Designing an antibody against IscX

The surface this antibody covers on IscX, an Fe-S assembly protein from Streptomyces, is mostly helical, with a short connecting loop and part of the N-terminus. It mixes charged side chains with hydrophobic ones.

Target sequence: MRWTDIEEIAAALAEQHPTTRPVTADLVRIRDWAAGLTGFSDDPSRCNARLLESIQLAWSDRTTVREDRAG

Starting antibody Fv: VH: QITLKESGPTLVKPTQTLTLTCTFSGFSFTTGAVQISWIRQPPGKALEWLASILSDDFKSYNPSLKSRLTVTKDTSKNQVVLTMTNMDPVDTATYYCARLDGVALDYWGQGTLVTVSS VL: DIQMTQSPSSLSTSVGDRVTITCRASQDIIHLLAWYQQKPGKAPKLLIYDASNLQSGVASRFSGSGSGTDFTFTISSLQPEDVATYFCQQLIINPSTFGQGTKLEIK

In silico complex, binder last:
């Protein structure tokens, strides 16, 4: 799993942090959590803000969809 | 009107530390989507990205130069500062600051030529 | 690191001609590519972002296309003021990298 695997990372973050609202996590925290995922094998210095924001958005979409469907 | 301007020394000696300041106006650097980036261009050569900084202090550096670079900001002065240590003649280039709007470098300063020579 | 290879390195053509410049990435960059124009002694000017989107205020004769590793920049009808060097840039991963440039001249 590398930085460009945005949806895979987002899915893993949603599973690892099921009660976290992604919009409350700053980019540094998202980078650190992503780099700590099982199977992650990329260089932390290679990520950029756009990748991290894309991960945050994809993670948020998964959390929002699950919350909407709980009703 | 969005403007950016680089300031600092135009001549430095080998081994010295270069400090450049980017002063900008016309946009908010207090929201997290916009970055200030530093880019250099050696005479007749390709552009090289050096560093970027967000308003919330998220920083990124070109890995090949990371040990020599520090980027900081002063939001109250609308300034971003680049420091590059141990300058060498191969670092002679025009140094630009530019705004990264999340997708591309949409506004650039005019650039400042920095010559590294004894 | 992702290498960006532009071709041709230089091009000389006539006013009104269609100009095509290509940029090839050494790895898949999806569509995270920008095109810039640089005139001598000046900073680059953004023309195209995300491979195909025209920046506000840029003439409609400029366009971009492509995804993955192969990208094309086109000037539909060359004008005298288009004499410049053109660069691509990938923005998918750090370090962000630029092509070496294509110098465009008029015959």
């Amino acid at each position: 799993m590398r930085w460009t695997d945005i949806e895979e990372i987002a899915a893993a973050l949603a599973e690892q942090h099921p009660t976290t609202r992604p919009v409350t996590a700053d980019l540094v925290r998202i980078r650190d959590w992503a780099a700590g995922l099982t199977g992650f094998s990329d260089d932390p210095s290679r990520c950029n803000a756009r990748l991290l924001e894309s991960i945050q958005l994809a993670w948020s979409d998964r959390t929002t969809v699950r919350e909407d469907r709980a009703g | 009107q969005i403007t950016l301007k680089e300031s600092g020394p135009t001549l430095v000696k080998p081994t010295q530390t270069l400090t450049l300041t980017c002063t900008f106006s016309g946009f908010s650097f207090t929201t997290g989507a916009v970055q200030i980036s530093w880019i250099r261009q050696p005479p007749g050569k390709a552009l090289e990205w050096l560093a970027s900084i967000l308003s919330d202090d998220f920083k990124s550096y070109n890995p090949s130069l990371k040990s020599r670079l520090t980027v900081t900001k002063d939001t109250s002065k609308n300034q971003v500062v680049l420091t590059m240590t141990n300058m060498d003649p191969v670092d002679t280039a025009t140094y630009y600051c530019a705004r990264l709007d999340g997708v591309a470098l949409d506004y650039w300063g005019q650039g400042t030529l920095v010559t590294v020579s004894s | 690191d992702i290498q960006m290879t532009q071709s041709p390195s230089s091009l000389s053509t006539s006013v009104g001609d269609r100009v095509t410049i290509t940029c090839r990435a050494s790895q898949d960059i999806i569509h995270l590519l920008a095109w810039y124009q640089q005139k001598p002694g000046k900073a680059p000017k953004l023309l195209i972002y995300d491979a195909s989107n025209l920046q506000s205020g840029v003439a409609s004769r400029f366009s971009g296309s492509g995804s993955g590793t192969d990208f094309t920049f086109t000037i539909s009808s060359l004008q005298p003021e288009d004499v410049a060097t053109y660069f691509c840039q990938q923005l998918i991963i750090n370090p962000s990298t630029f092509g070496q440039g294509t110098k465009l001249e008029i015959k």

All structures here are predicted, and the binding outcomes are computed from their interfaces rather than measured. Numbering runs sequentially along each chain, and antibody residues are marked heavy or light.

At the outset, heavy F58 lies against target L27, V28, N48, A49 and L52. Heavy V103, light L32 and light D50 meet target R50, while CDR-L3 runs along target R46 to N48. Each design is built on the best so far, the baseline, and compared with it.

Should we expect light D50W to bind worse than the baseline?

Prediction: Yes, worse. Light D50, in CDR-L2, forms a salt bridge with target R50. Tryptophan removes the negative charge and adds a bulky ring, either of which could be costly. The variant cannot be placed reliably on the target, so its contacts are unknown.

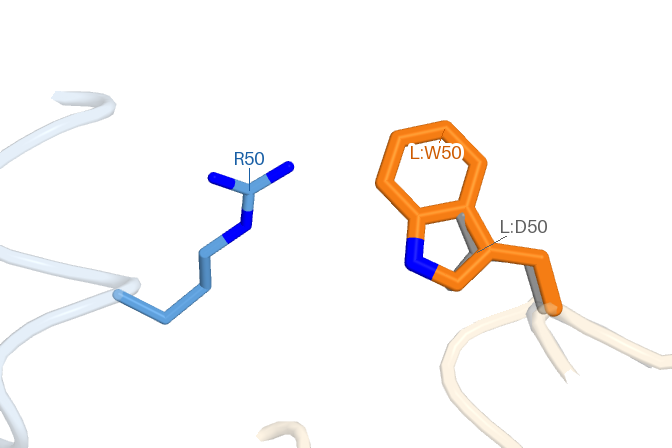
Light D50W beside target R50, with the old side chain in gray, the new one in orange and the target in blue. Throughout, dashed lines are the polar contacts of just the one model drawn; only those that persist from model to model count as bonds in the text.

Suppose we keep only designs that improve binding. Does light D50E qualify?

Prediction: It does not; computed binding is flat. Glutamate is longer but preserves the salt bridge with target R50, although light L91 loses its backbone hydrogen bond to target N48. Taken with the tryptophan result, this suggests that charge matters here more than exact reach. Aspartate stays.

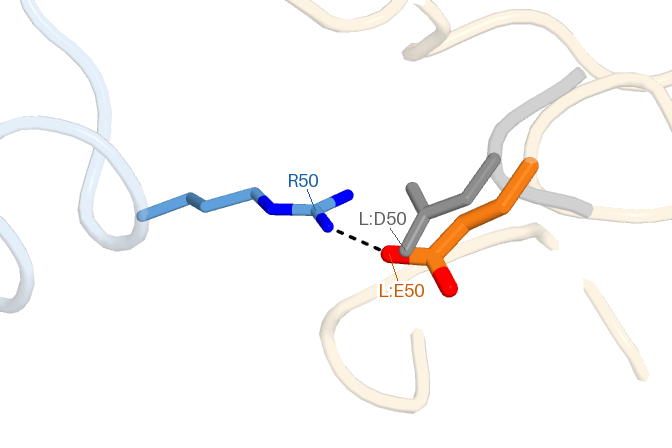
Light D50E with target R50.

Is there any binding benefit from light I92Y/N94Q?

Prediction: None; the pair is a large liability. In the baseline CDR-L3, light I92 rests against target T4 and makes a backbone hydrogen bond to target N48, while light N94 bonds to the backbone of target R46 and C47. The variant has no dependable pose. Larger side chains may spoil this close fit, but we cannot tell which substitution is responsible.

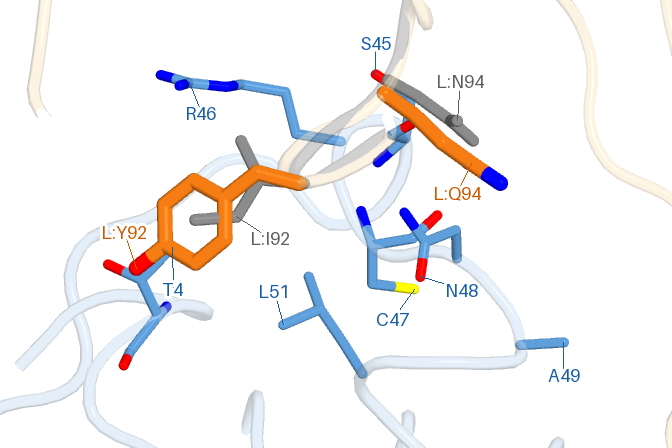
Light I92Y/N94Q laid onto the earlier pose, near target T4, S45 to A49 and L51.

Would light Q27Y weaken binding relative to the baseline?

Prediction: No, it should bind about the same. This CDR-L1 glutamine only grazes target R46, and tyrosine merely brushes target R2 and T4. The position seems too peripheral for a ring to bury much surface, and the baseline stands.

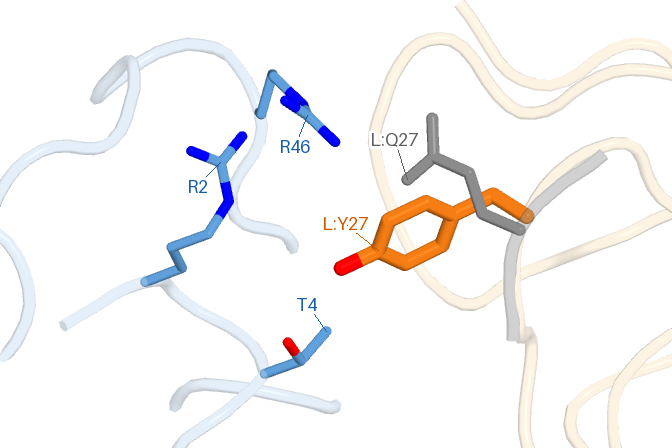
Light Q27Y with target R2, T4 and R46.

If only an improvement earns a place, does heavy Q35I get one?

Prediction: No; expected binding stays level. Isoleucine turns a glancing contact between CDR-H1 and target A49 into hydrophobic packing. Meanwhile, light N94 gains packing and a hydrogen bond with target N48, and light I92 loses its backbone bond to that residue. These changes may offset one another. Glutamine stays.

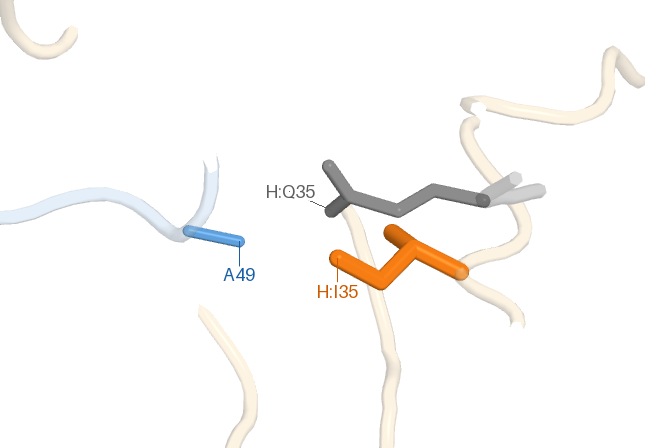
Heavy Q35I with target A49.

Does binding gain anything from heavy G102R?

Prediction: Yes, there is a computed benefit. Glycine at this CDR-H3 position has no side chain and scarcely reaches target R50. Arginine lies against target E53 and forms a salt bridge with it. Pairing a long, positive side chain with that acid probably explains the gain, and heavy G102R enters the baseline.

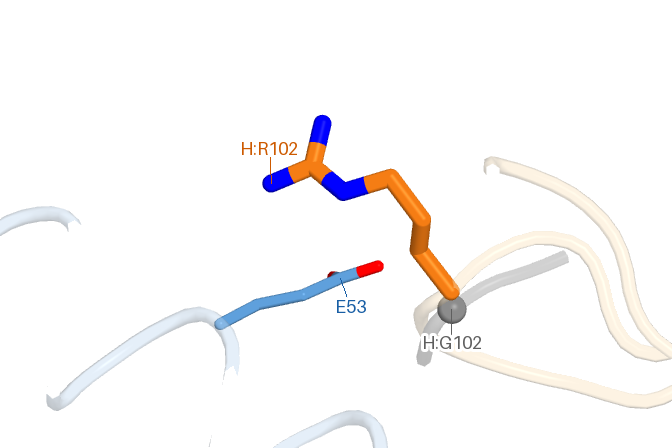
Heavy G102R with target E53.

Should light N94K bind less well than this baseline?

Prediction: Yes, far less well. Light N94 nestles against target R46 and hydrogen-bonds to the backbone of target S45, R46 and C47. With lysine, no trustworthy pose emerges. Its long side chain probably cannot reproduce the bonds of a short amide, and it would bring positive charge toward target R46.

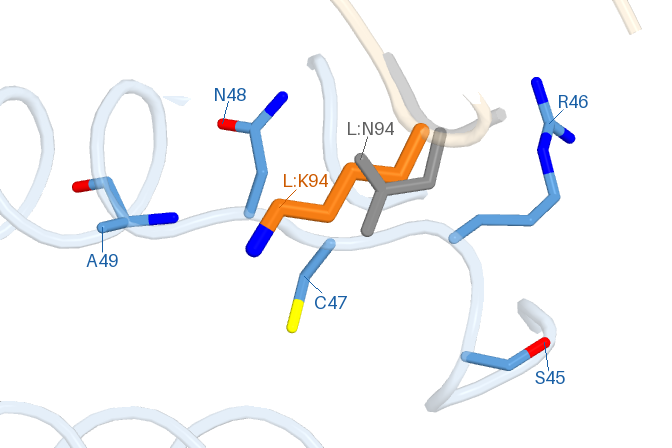
Light N94K laid onto the earlier pose, with target S45 to A49.

With better binding as our requirement, does heavy R102G/light N94D pass?

Prediction: It does not; modelled binding falls sharply. Returning to glycine removes the side chain that pairs with target E53. Aspartate resembles asparagine in shape, but its side chain cannot donate hydrogen bonds to the target backbone. Both losses may count, though the pose is uncertain and this comparison does not separate them. Neither substitution is kept.

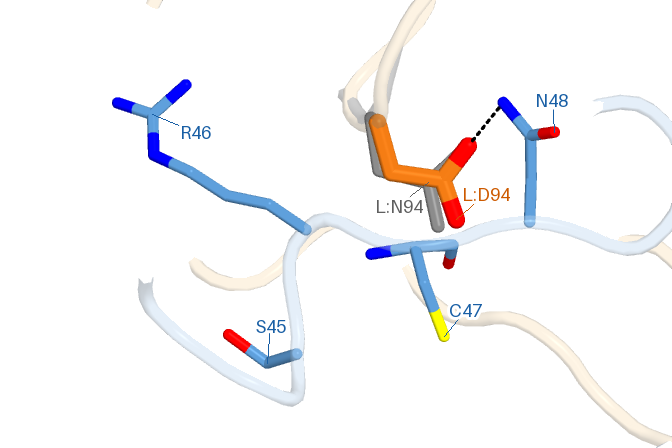
Light N94D with target S45 to N48.

Is anything gained with heavy S60F?

Prediction: No benefit, no harm. This CDR-H2 serine hardly meets target C47, whereas phenylalanine covers target C47, N48 and A49, and heavy P63 now meets target S45. However, heavy F58 leaves target N48, light L32 leaves target R50, and light N94 loses its bond to target S45. The ring apparently trades old contacts for new, so serine stays.

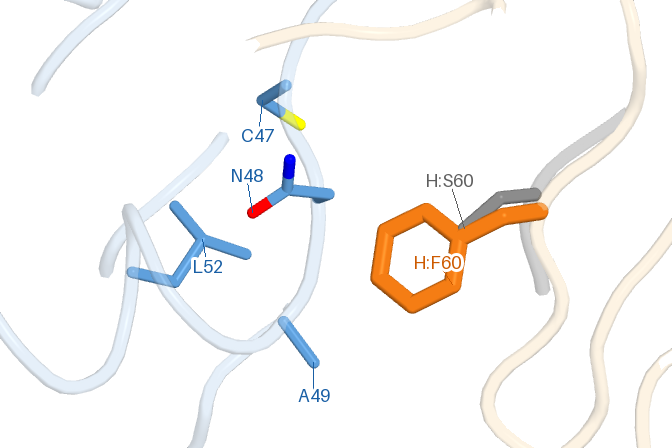
Heavy S60F with target C47, N48, A49 and L52.

Would you expect heavy F29L/A33R to bind worse than the baseline?

Prediction: No, it should bind better. Heavy F29 has no lasting target contact, and heavy A33 only skims target E53; neither new CDR-H1 residue touches the target consistently. Elsewhere, heavy F58 loses contact with target R31 and N48, light N94 loses its bond to target S45, and heavy R102 approaches the similarly charged target R50. These contacts do not explain the gain, and neither substitution can be credited alone. Both carry forward.

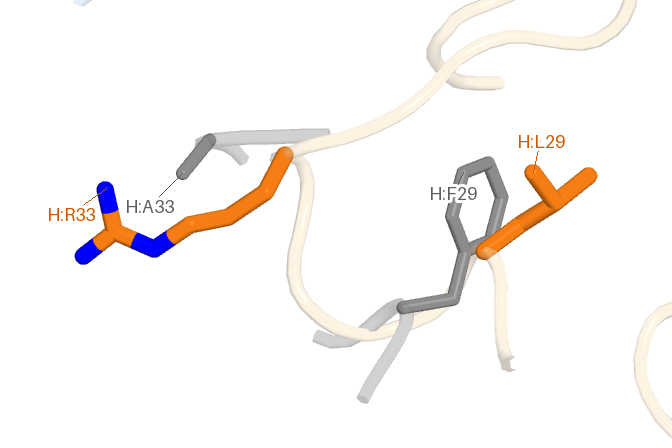
Heavy F29L/A33R, with no target residue near enough to draw.

We have room only for improvements. Does light I93E qualify?

Prediction: It does not; expected binding goes down. Both isoleucine and glutamate at this CDR-L3 position lie against target R46, but the acid forms no salt bridge with it. Heavy V103 also loses its packing against target R50. Partly burying an unpaired charge may be the cost, and isoleucine stays.

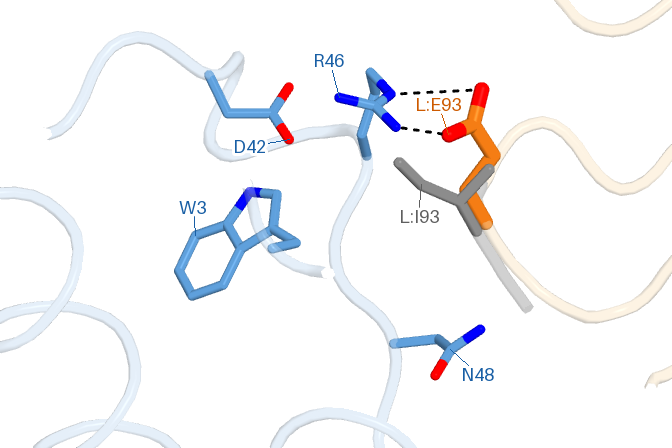
Light I93E with target W3, D42, R46 and N48.

Does heavy F58G/light I92L offer any binding benefit?

Prediction: None; it is a severe liability. Heavy F58, in CDR-H2, covers the hydrophobic patch of target L27, V28, A49 and L52, and glycine removes its ring entirely. Leucine reshapes light I92, which meets target T4 and N48. Uncovering the patch is a plausible cause, but the variant has no reliable pose and neither substitution is tested alone.

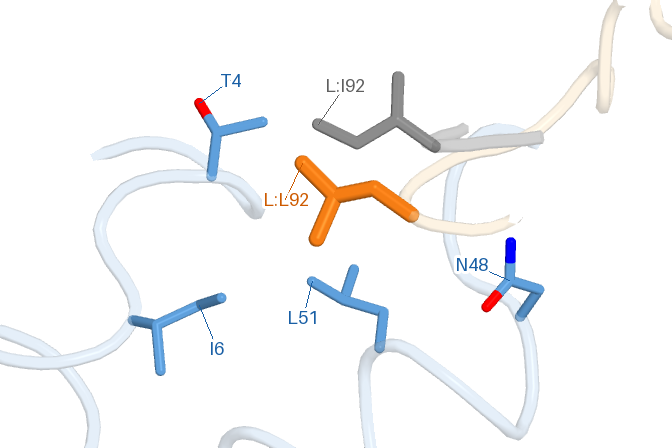
Light I92L with target T4, I6, N48 and L51.

Is heavy D57Y likely to bind more weakly than the baseline?

Prediction: No, about the same. Aspartate and tyrosine at this CDR-H2 position both make only fleeting contact with target V28. That is presumably why such different chemistry has so little effect. The baseline is unchanged.

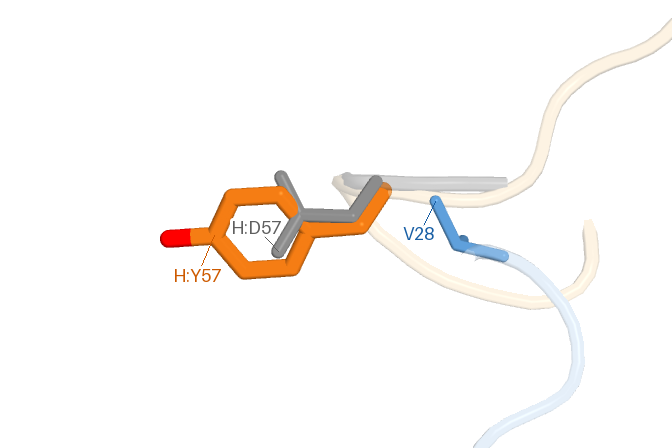
Heavy D57Y with target V28.

If we insist on stronger binding, does heavy L54F make the cut?

Prediction: It does; modelled binding rises greatly. The CDR-H2 leucine just grazes target L27, whereas phenylalanine settles against target L52 and the pose shifts. Heavy Q35 gains a hydrogen bond to the backbone of target A49, while heavy D56 gains packing with target V28 and a salt bridge with target R31. Heavy F58 gives up target L27, A49 and L52. The benefit probably comes from this whole rearrangement as well as the new hydrophobic contact. Heavy L54F joins the baseline.

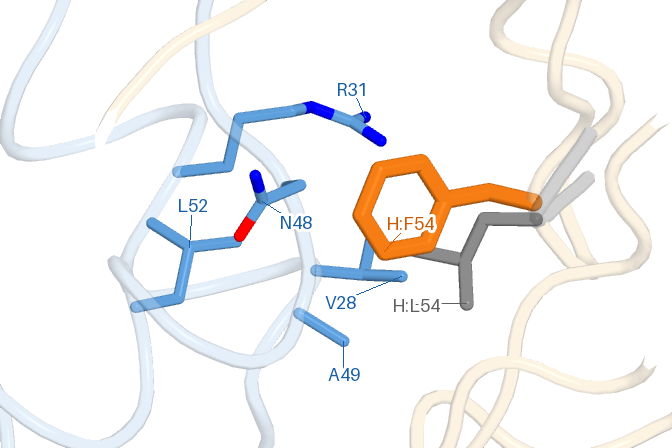
Heavy L54F, with the old binder laid onto the new pose, near target V28, R31, N48, A49 and L52.

Is there any advantage in heavy S60T?

Prediction: None; it should bind far worse. In the current baseline, heavy S60 fits against target S45 and hydrogen-bonds to its backbone. Threonine only brushes target C47, and the pose moves again. Heavy F58 returns to target L27, V28 and L52, but heavy Q35 loses its bond to target A49, heavy F54 leaves target L52, and heavy D56 stops packing against target V28. The added methyl group may not fit this arrangement. Phenylalanine is tolerated here in the earlier pose, so the preference probably depends on the pose and not on size alone. Serine stays.

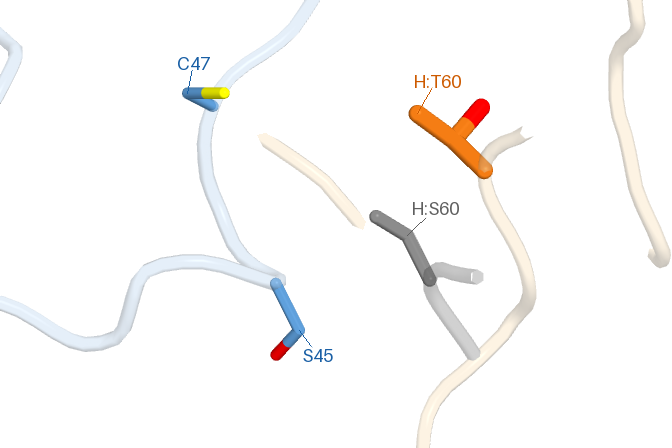
Heavy S60T with target S45 and C47.

The best design overall carries heavy F29L/A33R/L54F/G102R with an unchanged light chain. It is predicted to bind far better than the start, and its interface is modelled with confidence.

Final sequence: VH: QITLKESGPTLVKPTQTLTLTCTFSGFSLTTGRVQISWIRQPPGKALEWLASIFSDDFKSYNPSLKSRLTVTKDTSKNQVVLTMTNMDPVDTATYYCARLDRVALDYWGQGTLVTVSS VL: DIQMTQSPSSLSTSVGDRVTITCRASQDIIHLLAWYQQKPGKAPKLLIYDASNLQSGVASRFSGSGSGTDFTFTISSLQPEDVATYFCQQLIINPSTFGQGTKLEIK

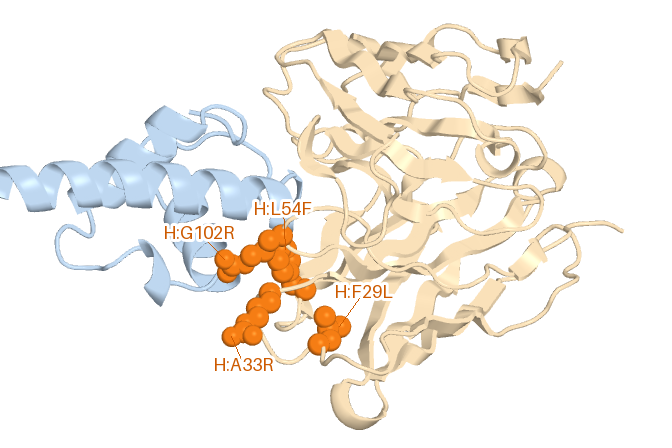
The final complex, with the target pale blue, the binder pale orange and the side chains that differ from the start as orange spheres.

What, then, does this target want? The predictions favor complementary charges: an acid at light 50 for target R50, arginine at heavy 102 for target E53, and, in the final pose, aspartate at heavy 56 for target R31. They favor phenylalanine at heavy 54 against target L52, and compact hydrogen-bonding residues, light N94 and heavy S60, along the backbone of target S45 to C47. Hydrophobic light I93 is preferred to glutamate. Keeping heavy F58, light I92 and heavy L29/R33 is also favored, though that evidence comes only from paired substitutions.

The predictions argue against replacing light N94, putting a bulky neutral ring at light 50, or branching heavy S60 once it meets the target backbone. Rings at the fringe, at light 27 or heavy 57, bring no computed gain. Whenever the pose shifts, a position that seemed tolerant needs a fresh look.